Designing a small binder for the repressor NadR

A tyrosine on a loop marks one end of this site on NadR, a transcription repressor from Eubacteriales. From there the surface ran along a largely hydrophobic strand toward a helix. Every structure and binding effect described here was computed, not measured.

Target sequence: MVFCFLARTENLTSGEKLQRNVCGMGIIMNGEERREKLVELLKNTESPLSGTRLSRLLHVSRQVIVNDIALLRAANVDILSTNRGYLLSVPVSSTRIFKVCHATEDFEREMQTIIDAGGKIQDIIIEHPVYGRISAPLEIYSRNDIVKFKEKMQSGNAVPLCDITSGVHYHTILAYSDEILDDVAAALKSNGFLLS

Starting binder, 80 residues: SKKFSLRLGLRIARRMKKLHGGDPEILKLLDELEKNINDEKKFVKIFMKILKLIAKKHPEEADIVKFIEFIIMIQFLKNQ

In silico complex, binder last:
């Protein structure tokens, strides 16, 4: 049985447009279209996809998949390699504001607690009775960011927040899921930092 | 980034003007600050002058002045 994809009533005006529509049937994809499809496959999976599986799904060799992964990584697509295949690092999709209280010397340990639980620290917020709400970005997303922050602060001997609000402040925390934000809350609570 | 730091600084400066704009010495520096929004180095220098003056004239605000200096330093560190 021969399916003729019917441009008979559609706005297909040239062979170039018709070839693009036929490409959507999986007959021909250029490298950019294939890489977009590769990302979509990784977005829609709950488990790693092997190079073999991806080569089968995209109708290319495994070497083409390896090269596509390398090109995507060079384009800052965060793809993880595991023993079972490739995963897309899921973009942060959840945010929550945590109210915390601790002494100045605990700030590093608080940041480590949040990061180790899977949270990303977007900012610091205080509510001052005279100045109102004041917020500043921190953008501490890794242990390496904590190290860089600590090194620069030691050179300046900055006065931390706890003297202003008796240690009470807020963080906007980013995470890949609400379940991770629950883990952050539990870690902050077990360390005695969480107020709400 | 330079735009990000400037936006935060201007928001705090508006708050300082609301609170202390009745003081001619502080108001003069706040007006000078606004004239220098396109020169980050000069803007920060004037901003620090205002903070020192507020802490001197209003010792009860010394702690919030220290916090504001801290957030300015964070912004400066992130741009390096």
């Amino acid at each position: 049985m021969v399916f003729c994809f019917l441009a008979r009533t559609e706005n297909l005006t040239s062979g170039e447009k018709l070839q693009r529509n036929v490409c959507g049937m999986g007959i021909i994809m250029n490298g950019e279209e294939r890489r977009e499809k590769l990302v979509e496959l990784l977005k829609n999976t709950e488990s790693p996809l092997s190079g073999t599986r991806l080569s089968r799904l995209l109708h290319v060799s495994r070497q083409v998949i390896v090269n596509d992964i390398a090109l995507l990584r060079a384009a800052n697509v965060d793809i993880l390699s595991t023993n079972r295949g490739y995963l897309l690092s899921v973009p942060v999709s959840s945010t929550r504001i945590f109210k915390v209280c601790h002494a100045t010397e605990d700030f590093e340990r608080e940041m480590q607690t949040i990061i180790d639980a899977g949270g990303k620290i977007q900012d610091i917020i205080i509510e001052h009775p005279v100045y109102g709400r004041i917020s500043a970005p921190l953008e501490i997303y890794s242990r390496n960011d904590i190290v860089k922050f600590k090194e620069k602060m030691q050179s300046g001997n900055a006065v931390p927040l706890c003297d202003i609000t008796s240690g009470v402040h807020y963080h906007t925390i980013l995470a890949y899921s609400d379940e991770i934000l629950d883990d952050v809350a539990a870690a902050l609570k077990s360390n005695g930092f969480l107020l709400s | 980034s330079k735009k990000f730091s400037l936006r935060l600084g201007l928001r705090i400066a508006r708050r300082m003007k609301k609170l202390h704009g009745g003081d001619p010495e502080i108001l003069k520096l706040l007006d000078e600050l606004e004239k220098n929004i396109n020169d980050e180095k000069k803007f920060v220098k004037i901003f620090m002058k205002i903070l020192k003056l507020i802490a001197k004239k209003h010792p009860e605000e010394a702690d919030i002045v220290k916090f504001i200096e801290f957030i300015i330093m964070i912004q400066f560190l992130k741009n390096q």

The binder met the target mainly through its first and fourth helices. Below, residues numbered above 100 belong to the target, and the rest to the binder. In each round, a script made substitutions in the best design so far, called the baseline.

1. Arg15→Tyr was paired with Phe67→Tyr. Arg15, in the first helix, had rested on the target's Tyr131 and hydrogen-bonded to its backbone, while Phe67, in the fourth, lay against Ile126, Leu161 and Ile164. According to the model, the pair likely diminished binding. The binder shifted, and Tyr15 touched Tyr131 without the hydrogen bond. Tyr67 bonded to the backbone of Gly167 and Val168 but left Leu161 and Ile164, perhaps a poor trade for nonpolar packing.

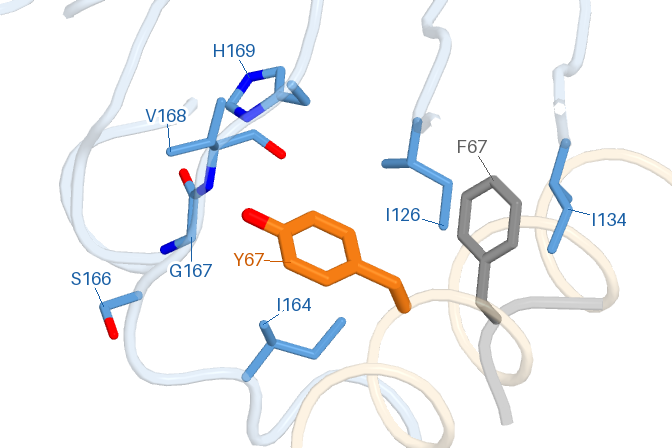
Phe67→Tyr near the target's Ile126, Gly167 and Val168, with the old side chain gray, the new one orange and target residues blue. These views use one predicted model apiece and draw its polar contacts as dashes; the discussion ignores those that don't recur across predictions.

2. Phe67→Val and Phe70→Ile replaced neighboring rings on the fourth helix, the second of which had touched Phe149 and Met153. In this variant, predicted recognition of the target was poorer. Val67 no longer reached Ile126, and Ile70 exchanged Phe149 for Val159. The smaller side chains probably filled this greasy surface less completely.

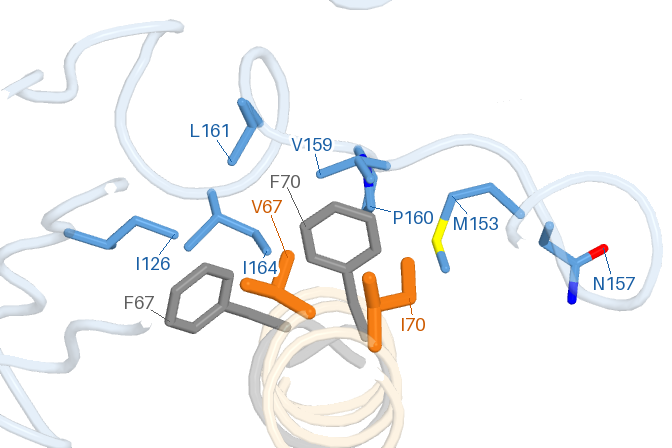
Phe67→Val and Phe70→Ile with the target's Ile126, Met153, Val159, Leu161 and Ile164.

3. Ile12→Ser changed a first-helix residue that had only grazed Ile134, and Arg15→Met changed the arginine bonded to Tyr131. The computed effect on binding was a decrease. Ser12 had no lasting contact, and Met15 leaned on the tyrosine without bonding to it. Methionine mimics arginine's long stem but lacks its hydrogen-bond donors, which may have mattered.

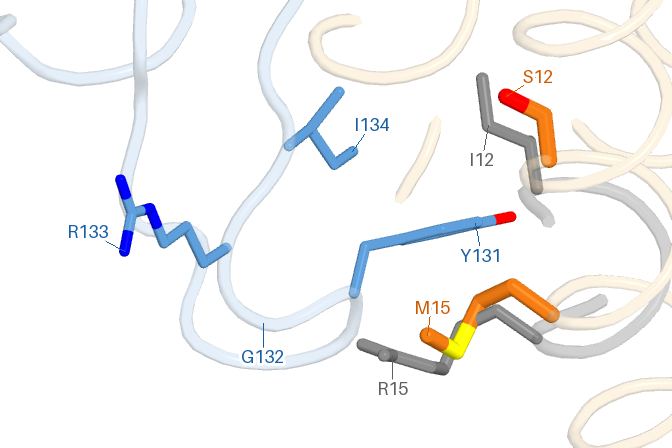
Arg15→Met and Ile12→Ser beside the target's Tyr131 through Ile134.

4. Ile12→Gln came with Ile68→Phe, at a fourth-helix position that had touched Tyr131 and Ile134. Carrying both, the binder was about unchanged in predicted binding, and the baseline stood. Phe68 kept both partners, and Gln12 settled against Ile134. There seemed to be room for a ring here, but no clear reward.

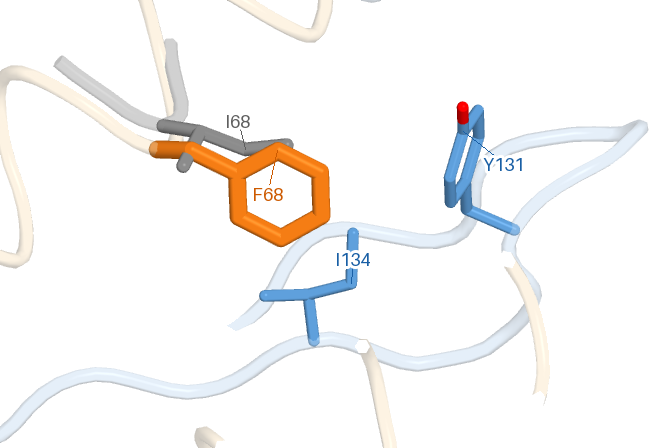
Ile68→Phe next to the target's Tyr131 and Ile134.

5. Arg15→Leu and Ile64→Thr both altered residues in contact with Tyr131; Ile64, on the fourth helix, had also touched His128 and Ile134. The model suggested that binding was greatly diminished. It could not place the binder with confidence, so no new contacts could be read. Removing a hydrogen-bond donor on one helix and hydrophobic bulk on the other may have loosened the hold on the loop.

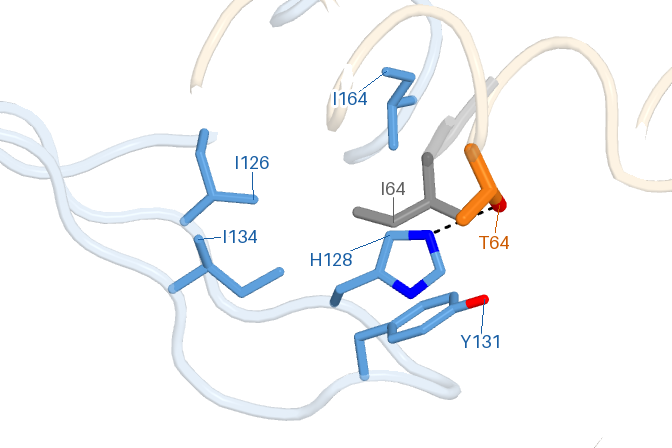
Ile64→Thr among the target's His128, Tyr131 and Ile134.

6. Leu19→Arg put a charge where the first helix had met Val130 and Tyr131, and Phe67→Leu replaced the ring lying on Ile126, Leu161 and Ile164. Recognition of the target was predicted to be poorer. Leu67 kept those partners, but Arg19 held only Val130, and Arg15 lost its backbone bond. Either a disturbed grip on the loop or the smaller side chain at 67 could have been responsible.

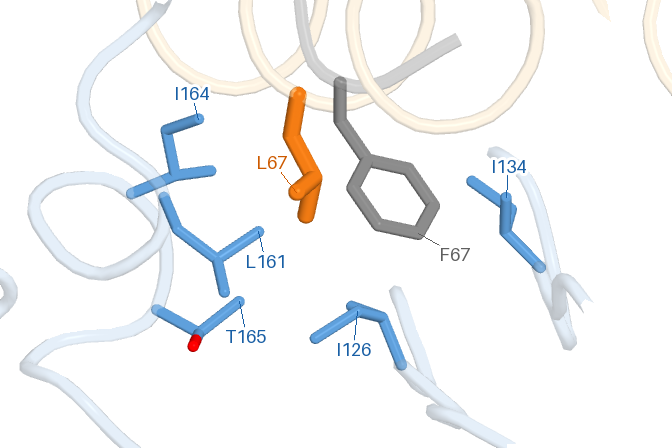
Phe67→Leu facing the target's Ile126, Leu161 and Ile164.

7. Phe67→Leu appeared again, now with Phe4→Tyr and Ile74→Val. Phe4, in the binder's opening loop, had touched Pro137, and Ile74, on the fourth helix, had touched Phe149. The predicted change in binding was downward. Tyr4 stayed on Pro137, but Leu67 missed Leu161, and Val74 left Phe149 and merely brushed Pro137. Trimming both hydrophobic side chains plausibly left the helix less snug.

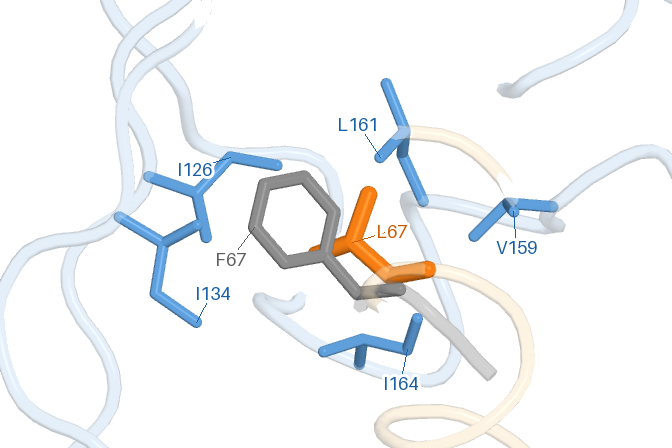
Phe67→Leu with the target's Ile126, Val159, Leu161 and Ile164.

8. Leu19→Ile was joined by Lys66→Ser and Leu77→Tyr on the fourth helix. Leu19 had touched Val130 and Tyr131, Leu77 had lain against Lys152, and Lys66 had no regular partner. With these substitutions, modelled binding stayed about level with the baseline, which was kept. Ile19 preserved its contacts, as might be expected of a similar hydrophobe, and Ser66 remained free. Tyr77 stayed on Lys152 and added a hydrogen bond through its own backbone, without evident benefit.

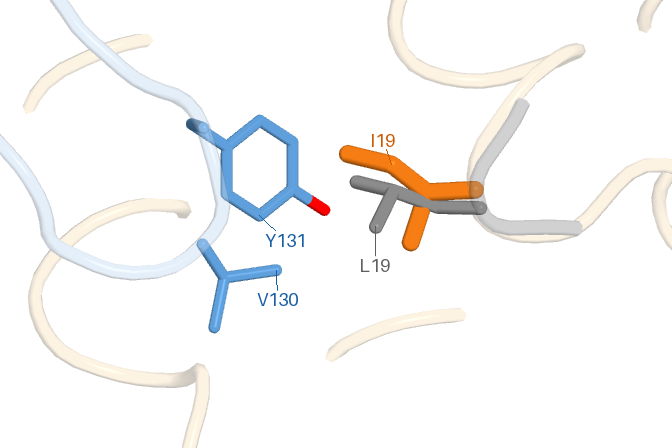
Leu19→Ile beside the target's Val130 and Tyr131.

9. Ile12→Trp, Arg15→Ser and Ile68→Tyr reworked the cluster around Tyr131 and Ile134, where Ile12 had been marginal and the other two closely engaged. By the model's account, they likely weakened binding. Tyr68 kept its partners, Trp12 only skimmed the strand, and Ser15 scarcely reached Tyr131. Farther away, Leu77 left Lys152 and Lys78 lost its bond to the Leu138 backbone. The missing arginine was again a suspect, though never tested alone.

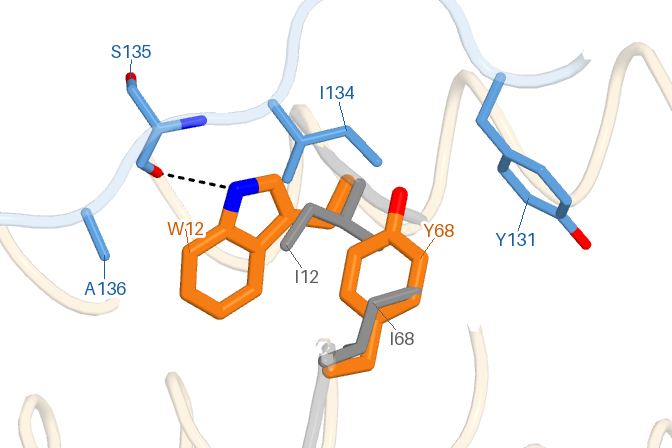
Ile68→Tyr and Ile12→Trp near the target's Tyr131 and Ile134 through Ala136, with the old binder laid onto the new pose.

10. Ile64→Met, Met73→Asn and Ile74→Trp all fell on the fourth helix. Ile64 had touched His128, Tyr131 and Ile134, Ile74 had touched Phe149, and Met73 had no consistent contact. Predicted recognition of the target was essentially intact, and the baseline did not change. Met64 added Ile126, Asn73 met Lys152, and Trp74 spread across Leu138, Ile140, Lys148 and Phe149, bonding to the Leu138 backbone. Lys78 lost its own bond to that backbone and Ile68 left Tyr131, so gains and losses may have cancelled.

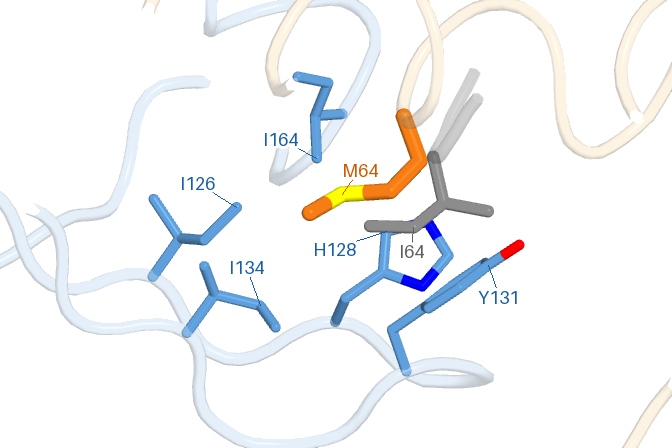
Ile64→Met among the target's Ile126, His128, Tyr131 and Ile134.

11. Lys66→His and Glu69→Gly changed fourth-helix residues that had made no steady contact with the target. The computed effect was an increase in binding, and this design became the baseline. His66 lay against Asp163 and Ile164 and hydrogen-bonded to the Asp163 backbone, while Gly69 touched nothing on the target. The binder also shifted, bringing Leu8 onto Ile134 and Ile12 onto Tyr131 and Ile134. Histidine's ring can both pack and bond, which may have helped, but the glycine could have contributed to the new fit.

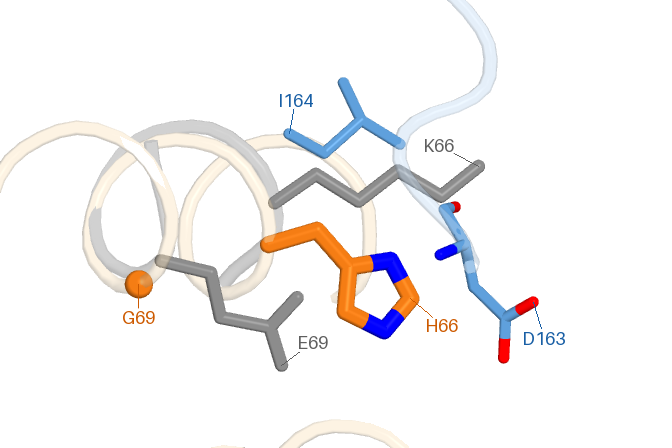
Lys66→His and Glu69→Gly near the target's Asp163 and Ile164, with the old binder laid onto the new pose.

12. Leu8→Phe, Ile64→Val and Leu77→Ile were all hydrophobic exchanges. In the new baseline, Leu8 had touched Ile134, Ile64 had touched His128 and Tyr131, and Leu77 had rested on Lys152 and Met153, its backbone bonded to the lysine. Carrying them, the binder was severely impaired in predicted binding. The packing partners at these positions survived, although the bond at 77 vanished and Phe67 lost a contact with Phe107. The contacts hardly explained so large a drop, though shortening residue 64 had also accompanied the one in round 5.

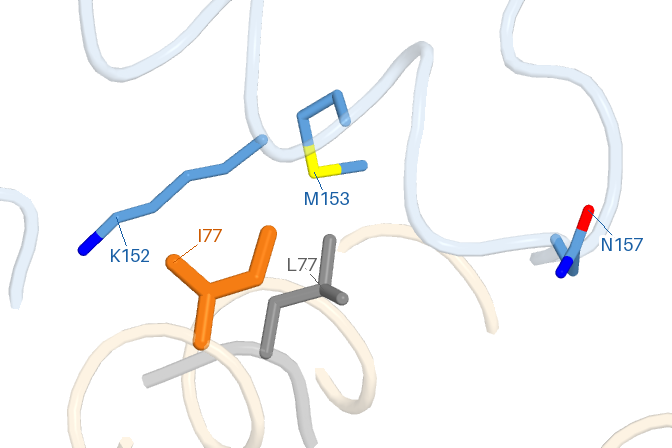
Leu77→Ile beside the target's Lys152, Met153 and Asn157.

13. Ile68→Leu, Gly69→Leu and Leu77→Asp came next. Ile68 had touched Tyr131 and Ile134, Gly69 had been free, and Leu77 had covered Lys152 and Met153. The model indicated that binding likely declined. The binder moved, Leu68 lost Tyr131, and Leu69 found no partner. Asp77 touched Lys152 without forming a salt bridge and gave up Met153 and the backbone bond, suggesting that a short acid was a poor stand-in for nonpolar surface.

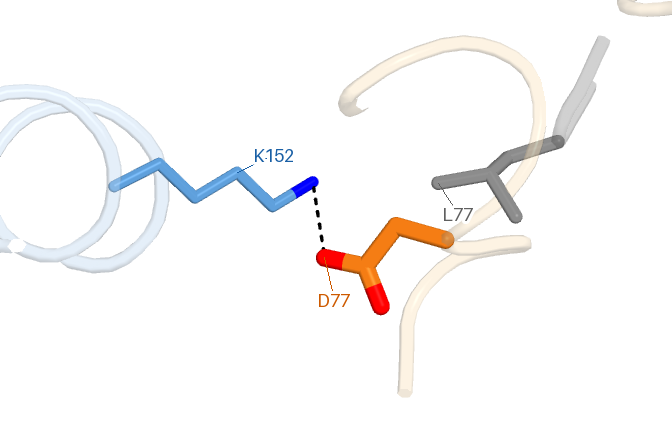
Leu77→Asp next to the target's Lys152, with the old binder laid onto the new pose.

14. Phe4→His, His66→Asn and Ile68→Leu were combined. Phe4 had by now drifted off the target, His66 had held Asp163 and Ile164, and Ile68 had touched Tyr131 and Ile134. In this variant, predicted recognition was far poorer. His4 reached Pro137 and Leu68 kept both partners, but Asn66 made only glancing contacts and no hydrogen bond. Leu8 and Ile12 also left Ile134. Much of the arrangement gained in round 11 was thus undone, a plausible cause of the drop.

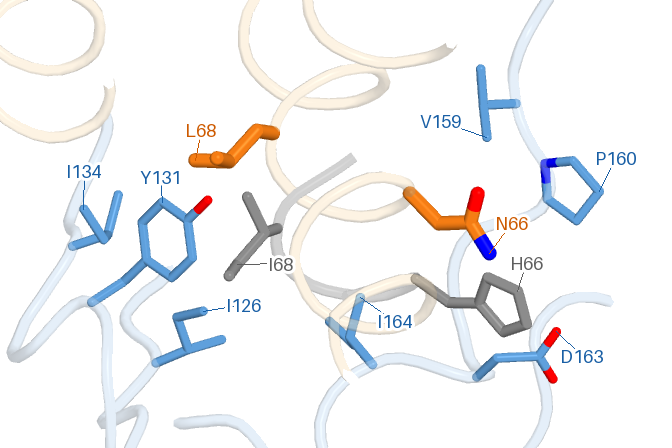
His66→Asn and Ile68→Leu with the target's Tyr131, Ile134, Asp163 and Ile164.

15. Leu8→Gln replaced a residue lying on Ile134, while Asp31→Asn and Glu40→Leu, in the second and third helices, changed residues with no steady target contact. The predicted change in binding was upward, and all three were carried forward. Gln8 kept Ile134 and hydrogen-bonded to the Ser135 backbone, as Gln75 lost its bond there. Glutamine can pack with its stem and bond with its tip, which would suit an exposed strand. Asn31 and Leu40 stayed clear of the target, but removing their negative charges may also have mattered.

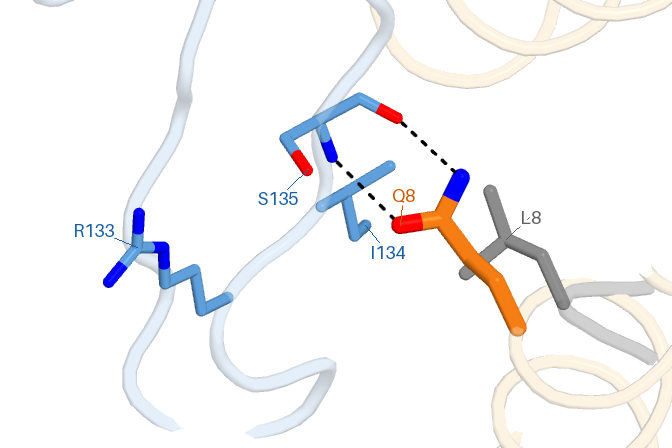
Leu8→Gln alongside the target's Arg133, Ile134 and Ser135.

The best design overall came from round 15 and carried Leu8→Gln, Asp31→Asn, Glu40→Leu, Lys66→His and Glu69→Gly. It was predicted to bind far better than the starting binder, with a confidently modelled interface.

Final sequence: SKKFSLRQGLRIARRMKKLHGGDPEILKLLNELEKNINDLKKFVKIFMKILKLIAKKHPEEADIVHFIGFIIMIQFLKNQ

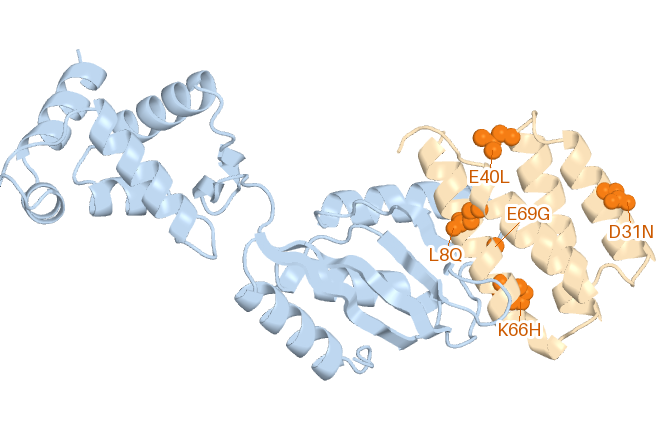
The final complex, with the target pale blue, the binder pale orange and side chains that differ from the start as orange spheres.

Because substitutions always came in groups, the lessons for single positions remained inferences. Around the target's Tyr131 and Ile134, the predictions favored a hydrophobic cluster, including binder residues 12, 64 and 68, backed by polar side chains that reached the target's backbone: Arg11, Arg15 and Gln8. Every variant lacking Arg15 fared worse. Position 64 appeared to need isoleucine or methionine rather than valine or threonine, and position 19 a nonpolar side chain against Val130.

Along the fourth helix, the predictions favored keeping Phe67 on Ile126 and Phe70 on Met153, with substantial nonpolar side chains at 71, 74 and 77 and Lys78 paired with Glu139. Histidine at 66 with glycine at 69 was also favored, although His66 was not among the final model's steady contacts. The changes to avoid, on these predictions, were replacing Arg15 or Phe67, shrinking the hydrophobic residues, and putting leucine at 68 or a charge at 19 or 77.